The surface our binder covers is a patchwork of loops, short helices and a strand, with aromatic side chains set among charged ones. It belongs to a penicillin-binding protein transpeptidase domain-containing protein from Rhodobacterales.

Here is the target: MSSSSFMQVFGAATARLFALSGLVFFASGAVADPIDVSDTVAAAGVQVTASTIVVRRLSDNQMWVSNADRSNQRYSPASTSKIPHTLIALQTGVAQPDTVFEWDGKRRTFDGWNRDHSLSSAFPNSVVWVYQEIARRVGLAGMTEWLGRFDYGNAEAGTEATLTTYWLDDTLQISAVEQTDFLKRLSRRDLSLSDETYSAADTIMQSDAGDGWTMYSKTGWRFRRDGMDIGWYVGWLRCSAETYLFAFNLDMPDRSYVDLRRSTSYAVLEAMGAFDCP

And here is our starting minibinder, 91 residues long: MEDKGGFTMEEQDDIYEGTIGYAFDLLQEYEKELEESGENLSEEERNEILKKKTKEDAIDVLKKRLGIEDPEYIEKILDDALDDLLDDHLN

Here is the predicted structure of the unmutated complex.
């Protein structure tokens, strides 16, 4: 096929190509190069070489990226995995938004965890024991199958020994690009889930709102034994009829970097005009 | 927003998530070593050995990375994480 190699040899960016014969050919601005946002990341106080962010605009697939090489590197999702886990729980019927997960009576240091929880309370408070119970109720085969259906990173839940821990270690791994791929399918309702599951997920995962916009997001923090922890902030921003998917990760040498997960992501979205809603 | 360390709910989530991830990495290694030792231990004895060893190796690292000056406070958080992890390994 001579012409499939054809326009890979782009003599000029977009001017091909229209001496055409019967090929279906998409001429779309969505093939434009990603816009570099590394100056905004640096201005937020983050080392560009030790971080990455991917933002995608849903309407035209325009991308904004800082540190493109790192955007394809896989890391443990840590608690950002609560996004697919919540979907699985809702879709399989293991839980509804108001299903009560009864506290096991074991006193933990943080008082907010020493009580019954629902999906609606466990997601924003990152209540790990609730999500461990969800994994037990779904089971290893179910979790593995759903992660595969979602094409969620490496889709690895491991073995029965890792059933309630695989998102807390390096068993499950996903890149920033792959996070935005998954969030794009979620936002387009392209995961083969029920309307009820999608609607419940929107309610549960909403984290912030302003004039004309709503943020849906989850943080993560993976402590790594070999020195460098990874922080995450992933989600989607709805701004009137537009949606932006995003995934940010950075090296976190200590807790002073924790707030940079959200603040850097917001700074990039603000610089793009993503919060300016008609 | 009431706790002993003065942390917000969001900070509490971050602290615990980091602690449980680090503790799990250590716990996996020590579980493997203990199984290879061939000792005939009850589940309670096994869990106490694993918890003790993991705490001995984790507390100073977590204290520094989390910026928590009170060693008893970080130890309580680590106990919570290890108990949650070891309850899942009781089979």
């Amino acid at each position: 096929m001579s012409s499939s190699s054809f326009m890979q040899v782009f003599g000029a960016a977009t001017a091909r190509l229209f001496a055409l014969s019967g090929l279906v050919f998409f001429a779309s601005g969505a093939v434009a190069d990603p816009i570099d946002v590394s100056d905004t990341v640096a201005a937020a106080g983050v080392q560009v070489t030790a971080s990455t962010i991917v933002v995608r605009r849903l309407s035209d697939n325009q991308m904004w990226v800082s540190n493109a090489d790192r955007s394809n590197q896989r890391y443990s999702p840590a608690s950002t995995s609560k996004i697919p886990h919540t979907l699985i729980a809702l879709q399989t019927g293991v839980a509804q938004p108001d299903t009560v997960f009864e506290w096991d009576g074991k006193r933990r240091t943080f008082d907010g965890w020493n009580r019954d929880h629902s999906l609606s309370s466990a997601f924003p408070n990152s209540v790990v024991w609730v999500y461990q119970e969800i994994a037990r109720r779904v089971g290893l085969a179910g979790m593995t199958e759903w992660l595969g259906r979602f094409d969620y990173g490496n889709a690895e839940a491991g073995t029965e020994a890792t059933l309630t821990t695989y998102w807390l270690d390096d068993t499950l791994q996903i890149s920033a690009v792959e996070q935005t791929d998954f969030l794009k399918r979620l936002s387009r309702r392209d995961l083969s889930l029920s309307d009820e599951t999608y609607s419940a997920a929107d309610t549960i995962m909403q984290s912030d709102a302003g004039d004309g916009w709503t943020m849906y997001s989850k943080t993560g923090w993976r402590f790594r034994r070999d020195g460098m922890d990874i922080g995450w902030y992933v989600g989607w921003l709805r701004c009137s009829a537009e949606t932006y998917l995003f995934a940010f990760n950075l090296d976190m040498p200590d807790r002073s970097y924790v707030d940079l997960r959200r603040s850097t992501s917001y700074a990039v979205l603000e610089a793009m005009g993503a919060f300016d809603c008609p | 927003m009431e706790d002993k360390g003065g942390f917000t709910m969001e900070e509490q989530d971050d602290i615990y998530e980091g602690t449980i991830g680090y503790a799990f990495d250590l716990l996996q290694e020590y579980e493997k070593e203990l199984e290879e030792s061939g000792e005939n231990l009850s589940e309670e004895e096994r869990n106490e050995i694993l918890k003790k060893k993991t705490k001995e190796d984790a507390i100073d690292v977590l204290k520094k990375r989390l910026g928590i000056e009170d060693p008893e406070y970080i130890e309580k958080i680590l106990d919570d994480a290890l108990d949650d992890l070891l309850d899942d390994h009781l089979n």

The structures are computed, as is every verdict on whether binding rises, falls or holds; nothing is measured. Each trial makes swaps in the best binder so far, which we call the parent.

## Trial 1

We begin with p.Asp13Leu/p.Glu17Asn/p.Gly18Met/p.Ile20Phe, all in helix 1. Asp13 touches target Asn125 and Ser126, Glu17 hydrogen-bonds to target Ser79, Gly18 grazes target Trp221 and Phe223, and Ile20 meets target Leu168.

If these swaps are introduced, predicted binding weakens sharply. The hydrophobic replacements find packing, but Asn17 loses the Ser79 bonds, and a salt bridge to target Arg255 disappears. Perhaps the added bulk unsettles the helix.

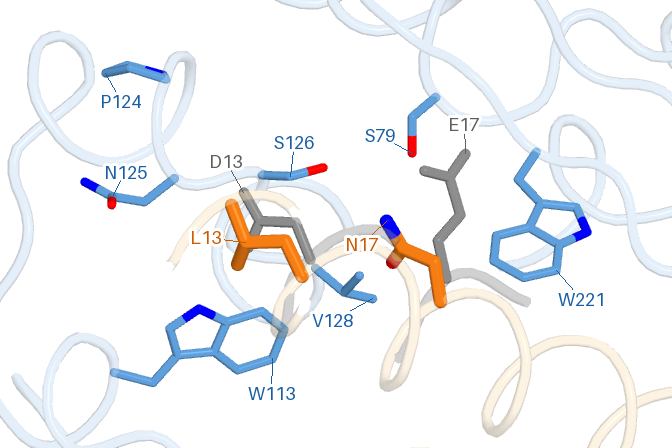
Here are p.Glu17Asn/p.Asp13Leu near target Ser79 and Asn125, with old side chains gray, new ones orange and target residues blue. Dashes in these pictures mark polar contacts in a single prediction; the discussion ignores those that don't recur across predictions.

## Trial 2

Next comes p.Tyr22Glu/p.Leu62Lys. Both old residues lean on target Phe223, and Tyr22 also on target Arg225.

The pair makes modelled binding about the same, so the parent stays. Glu22 keeps both partners, while Lys62 only brushes Phe223. New hydrogen bonds elsewhere may offset the lost packing.

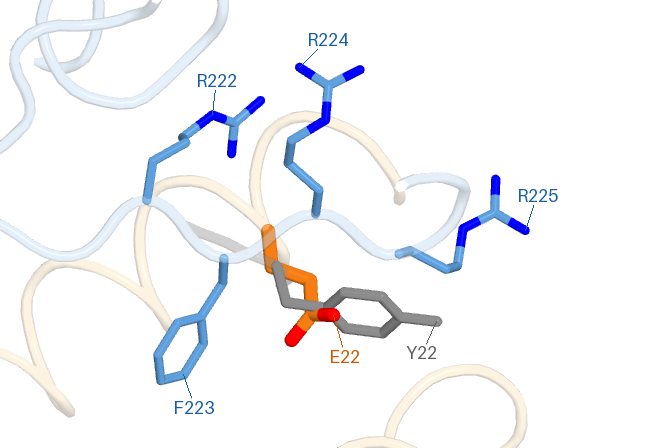
We see p.Tyr22Glu beside target Phe223 and Arg225.

## Trial 3

Now consider p.Glu10Val/p.Glu17Ile/p.Arg65Gln/p.Asp84Thr. Glu10, Arg65 and Asp84 form salt bridges with target Arg262, Asp229 and Arg108 respectively, and Glu17 bonds to target Ser79.

For this variant, predicted binding deteriorates greatly. Gln65 hydrogen-bonds to Asp229, but all three bridges vanish, and packing by Val10 and Ile17 apparently cannot compensate.

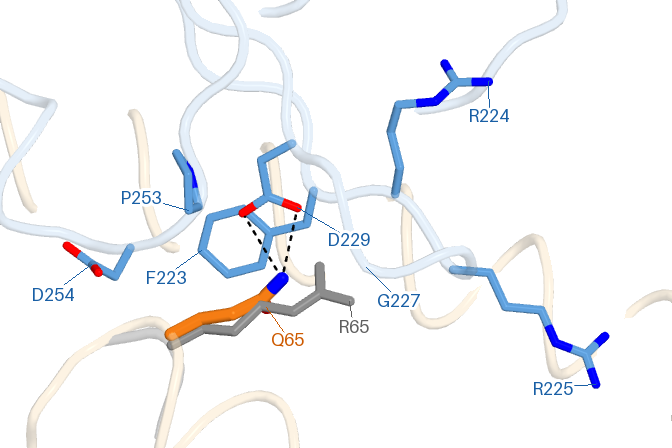
This is p.Arg65Gln near target Phe223 and Asp229.

## Trial 4

Take p.Asp13Gln/p.Arg65Lys. Asp13 rests against target Asn125 and Ser126, while Arg65, in helix 2, engages target Phe223, Arg224, Asp229 and Arg255.

If both go in, binding is expected to improve, and we have a new parent. Gln13 keeps the same neighbours; Lys65 retains the Asp229 bridge but releases Arg224. Removing the charge at position 13 may help, though neither swap is tested alone.

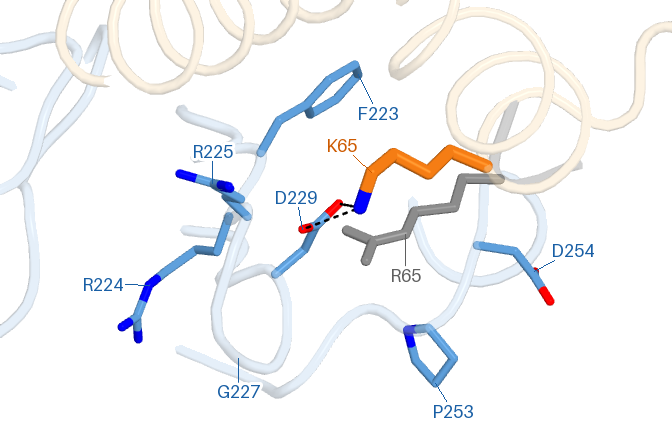
Target Arg224 and Asp229 appear with p.Arg65Lys.

## Trial 5

In p.Thr8Ser/p.Gln13Phe, we change a loop threonine with no stable contact and the glutamine beside target Asn125 and Ser126.

These swaps make no real difference to computed binding and are dropped. Phe13 adds target Trp113, but the aromatic contact seems to bring no net benefit.

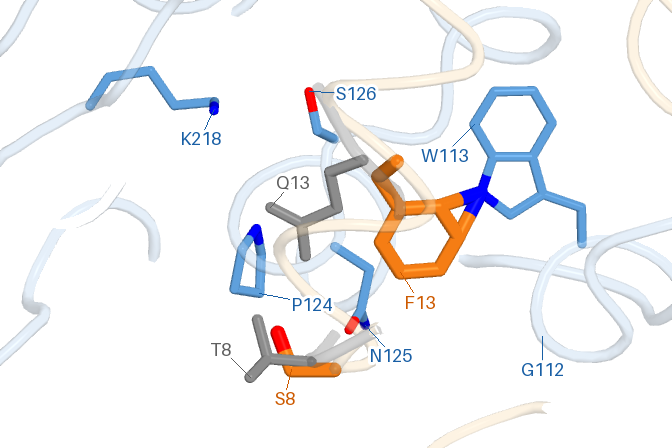
We see p.Gln13Phe/p.Thr8Ser with target Trp113, Asn125 and Lys218.

## Trial 6

We move to p.Glu17Gly/p.Gly67Leu. In this parent, Glu17 bonds to target Ser79 and pairs with target Lys82, while loop residue Gly67 has no lasting partner.

For this variant, predicted binding improves, and both swaps carry forward. Gly17 gives up those polar contacts, and Leu67 settles against target Asp254, Arg255 and Ser256. The new packing may outweigh the loss, or burying glutamate may cost as much as its bonds return.

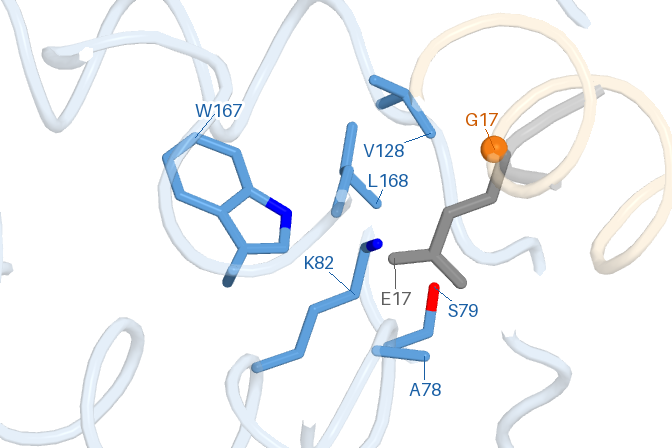
Here is p.Glu17Gly near target Ser79 and Lys82.

## Trial 7

Now try p.Met9Glu/p.Asp14Glu/p.Asp84Asn/p.Asp88Asn. Met9 grazes target Asn125, and Asp14 meets target Trp221 and Arg261. In helix 3, Asp84 and Asp88 pair with target Arg108 and Arg136, though Asp84 also lies near target Asp104.

If all four are introduced, modelled binding improves, giving a new parent. Glu9 bridges to target Arg115, and the longer Glu14 also reaches target Thr219. Asn84 and Asn88 hydrogen-bond to target Gln132 and Arg136. Both the added polar contacts and relief of repulsion from Asp104 could contribute.

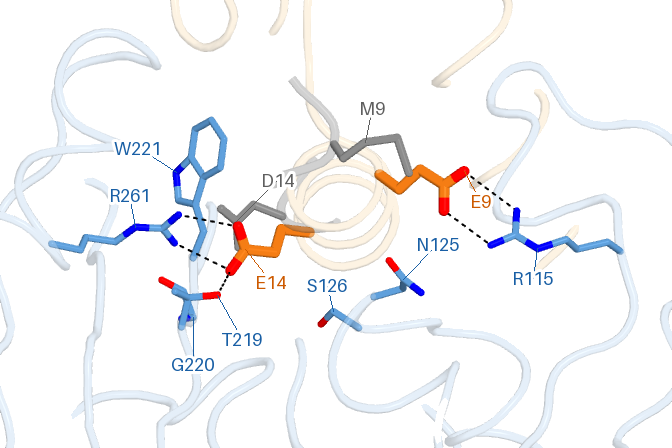
This view shows p.Asp14Glu/p.Met9Glu with target Arg115, Thr219 and Arg261.

## Trial 8

With p.Ala23Leu/p.His89Asn, we replace an alanine outside the interface and a histidine bonded to target Thr164.

The pair leaves predicted binding essentially level, and the parent stands. Neither new residue holds onto the target, suggesting that the histidine's bond is dispensable.

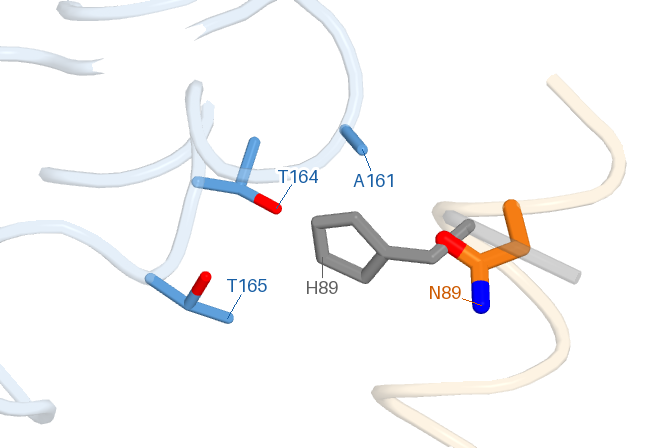
Here is p.His89Asn with target Thr164.

## Trial 9

Two aromatics change in p.Tyr16Asp/p.Phe24Thr. Tyr16 lies against target Phe110 and Trp113 and bonds to nearby backbone; Phe24 touches target Thr162 and Asp169.

For this variant, binding is expected to persist unchanged, so we keep the parent. Asp16 still touches both rings and Thr24 retains Asp169, which may be enough.

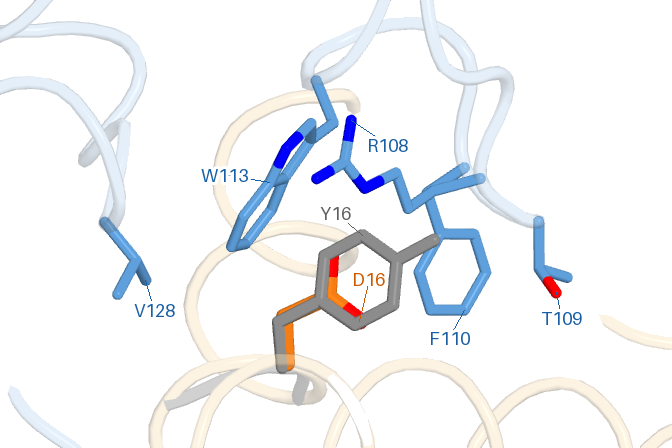
Target Phe110 and Trp113 appear with p.Tyr16Asp.

## Trial 10

Next is p.Lys64Tyr/p.Lys76Glu. These lysines only skim target Asp254 and Thr109 respectively.

If we make both swaps, computed binding stays about the same, and neither is kept. Glu76 sits against Thr109, while Tyr64 hardly engages. Both positions look peripheral.

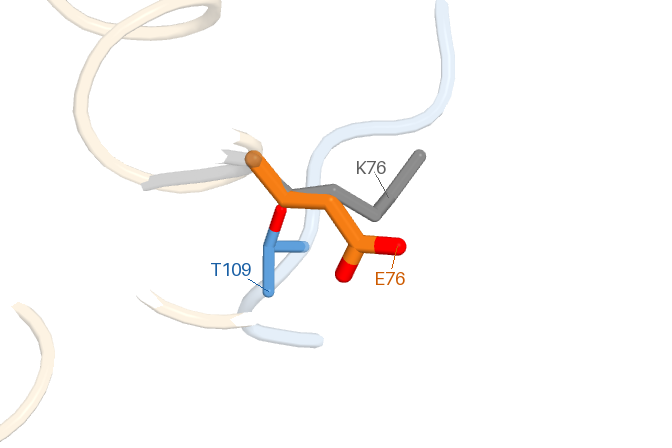
We see p.Lys76Glu beside target Thr109.

## Trial 11

Consider p.Gln13Pro/p.Lys65Arg. Gln13 now lies along target residues Asn125 to Val127 and bonds to the backbone of target Val128. Lys65 meets target Phe223 and Asp229.

These swaps make predicted binding weaker. Arg65 keeps the Asp229 bridge, but Pro13 loses the backbone bond, and binder Glu9 lets go of target Arg115. Proline may also strain helix 1.

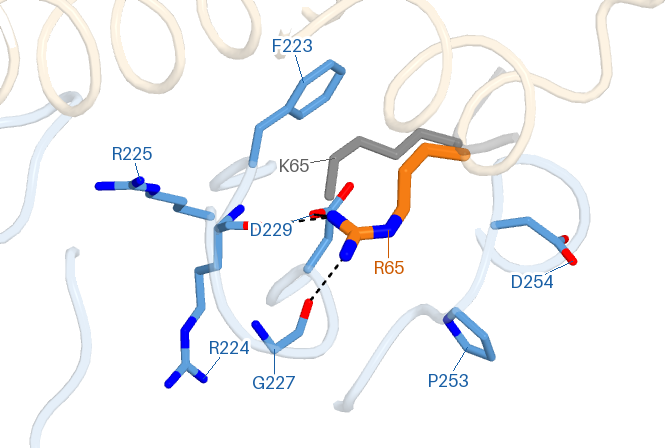
This is p.Lys65Arg near target Arg224 and Asp229.

## Trial 12

In p.Ile15Val/p.Phe24Gly, we alter Ile15, against target Phe110, and Phe24, against target Thr162 and Asp169.

For this variant, modelled binding holds roughly steady, and the parent remains. Val15 keeps Phe110 while Gly24 loses contact, again suggesting that the ring at position 24 is optional.

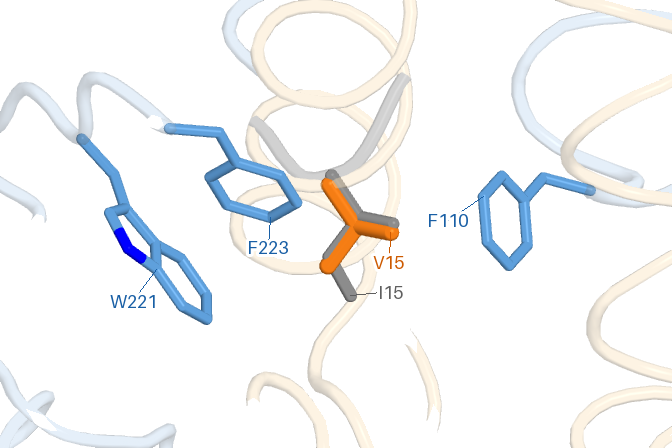
Here is p.Ile15Val with target Phe110.

## Trial 13

We turn to p.Glu31Ile/p.His89Asn. Glu31 sits in helix 1 without a target partner, and His89 bonds to target Thr164.

If these are introduced, predicted binding scarcely moves, and the parent stays. Neither replacement engages the target, so the histidine again seems expendable.

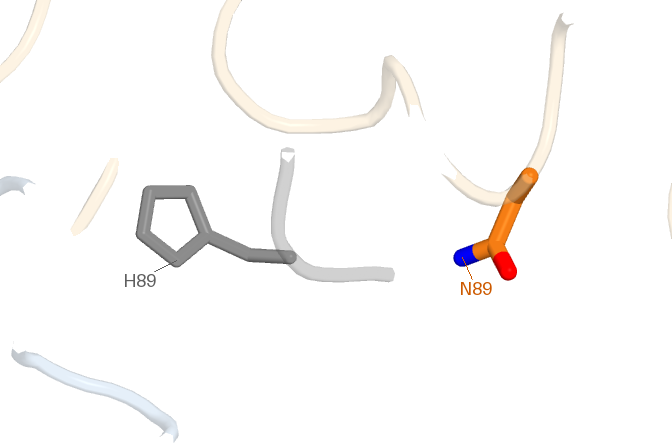
For p.His89Asn, the old binder is overlaid on the new pose, with no target residue near enough to draw.

## Trial 14

Now take p.Gln13Val/p.Lys65Arg. Gln13 bonds to the backbone of target Val128, and Lys65 pairs with target Asp229.

The combination makes computed binding weaker. Val13 touches target Trp113 and Arg65 bonds to target Arg224, but the Val128 bond and the bridge to target Arg115 are lost. Those losses, or valine's poor fit in helices, could explain it. Arginine, shared with trial 11, also remains a suspect.

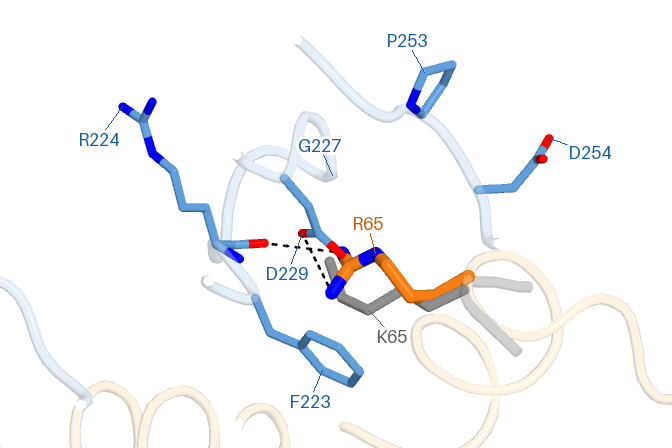
Target Phe223, Gly227 and Asp229 appear with p.Lys65Arg.

## Trial 15

Here we have p.Glu14Tyr/p.Asp25Gln/p.Leu66Val/p.Ile77Phe. Glu14 and Asp25 bridge to target Arg261 and Arg222. Leu66 covers target Trp221 and Phe223, and Ile77 meets target Phe110.

For this variant, binding is predicted to deteriorate. Both salt bridges give way to uncharged contacts, and Val66 no longer reaches Trp221. Phe77 adds target Thr109, but the combined losses probably outweigh that.

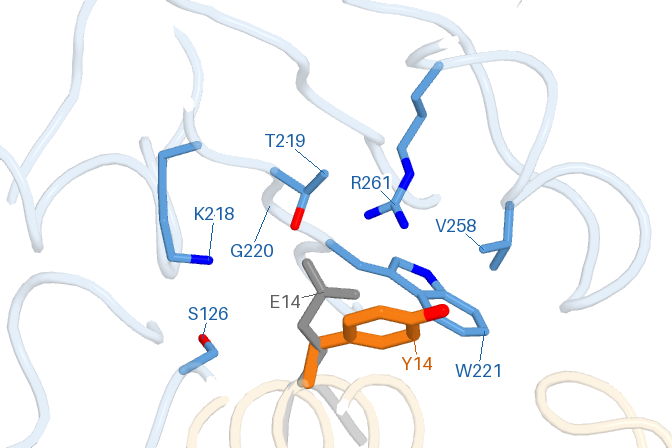
We see p.Glu14Tyr beside target Trp221 and Arg261.

## Trial 16

Consider p.Gln13Phe/p.Gly17Glu/p.Asp25Ala/p.Asn88Asp. Gln13 bonds to target Val128, which Gly17 merely brushes. Asp25 pairs with target Arg222, and Asn88 bonds to target Arg136.

If all four go in, expected binding stays about the same, and we retain the parent. Phe13 reaches target Trp113 and Trp129, while Glu17 and Asp88 bridge to target Lys82 and Arg136. These gains may balance the lost Val128 bond and Arg222 bridge.

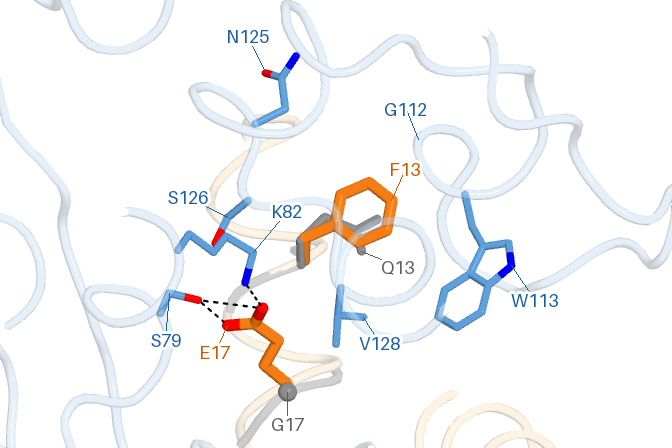
Here are p.Gln13Phe/p.Gly17Glu with target Ser79, Lys82 and Trp113.

## What this target wants

The best design comes from trial 7, includes the swaps from trials 4 and 6, and is predicted to bind far better than the start.

Its sequence is: MEDKGGFTEEEQQEIYGGTIGYAFDLLQEYEKELEESGENLSEEERNEILKKKTKEDAIDVLKKKLLIEDPEYIEKILDDALDNLLDNHLN

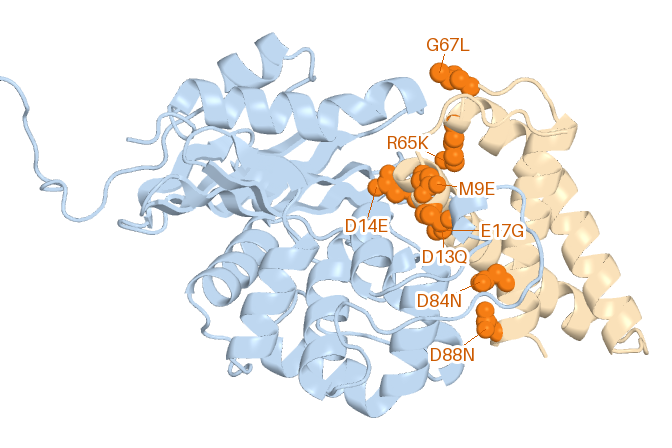
The whole complex shows the target pale blue, the binder pale orange and the changed side chains as orange spheres.

The predictions favor acidic side chains along binder helix 1: Glu9, Glu10, Glu14 and Asp25 face target Arg115, Lys218, Arg261 and Arg222. They favor glutamine at position 13, though phenylalanine is tolerated, together with Lys65 opposite target Asp229.

Hydrophobic residues complete the modelled interface, with binder positions 15 and 77 on target Phe110, Leu66 on target Trp221 and Phe223, and Leu67 against target Asp254 and Arg255. The preferred design also has glycine at 17 and neutral amides at 84 and 88, although acids at 17 and 88 are tolerated in one combination. Positions 16, 24 and 89 are forgiving.

The predictions argue against crowding the middle of helix 1 with bulky hydrophobics, removing several salt bridges without good replacements, and combining proline or valine at 13 with arginine at 65. Because the swaps come in groups, these lessons are firmer for combinations than for single residues.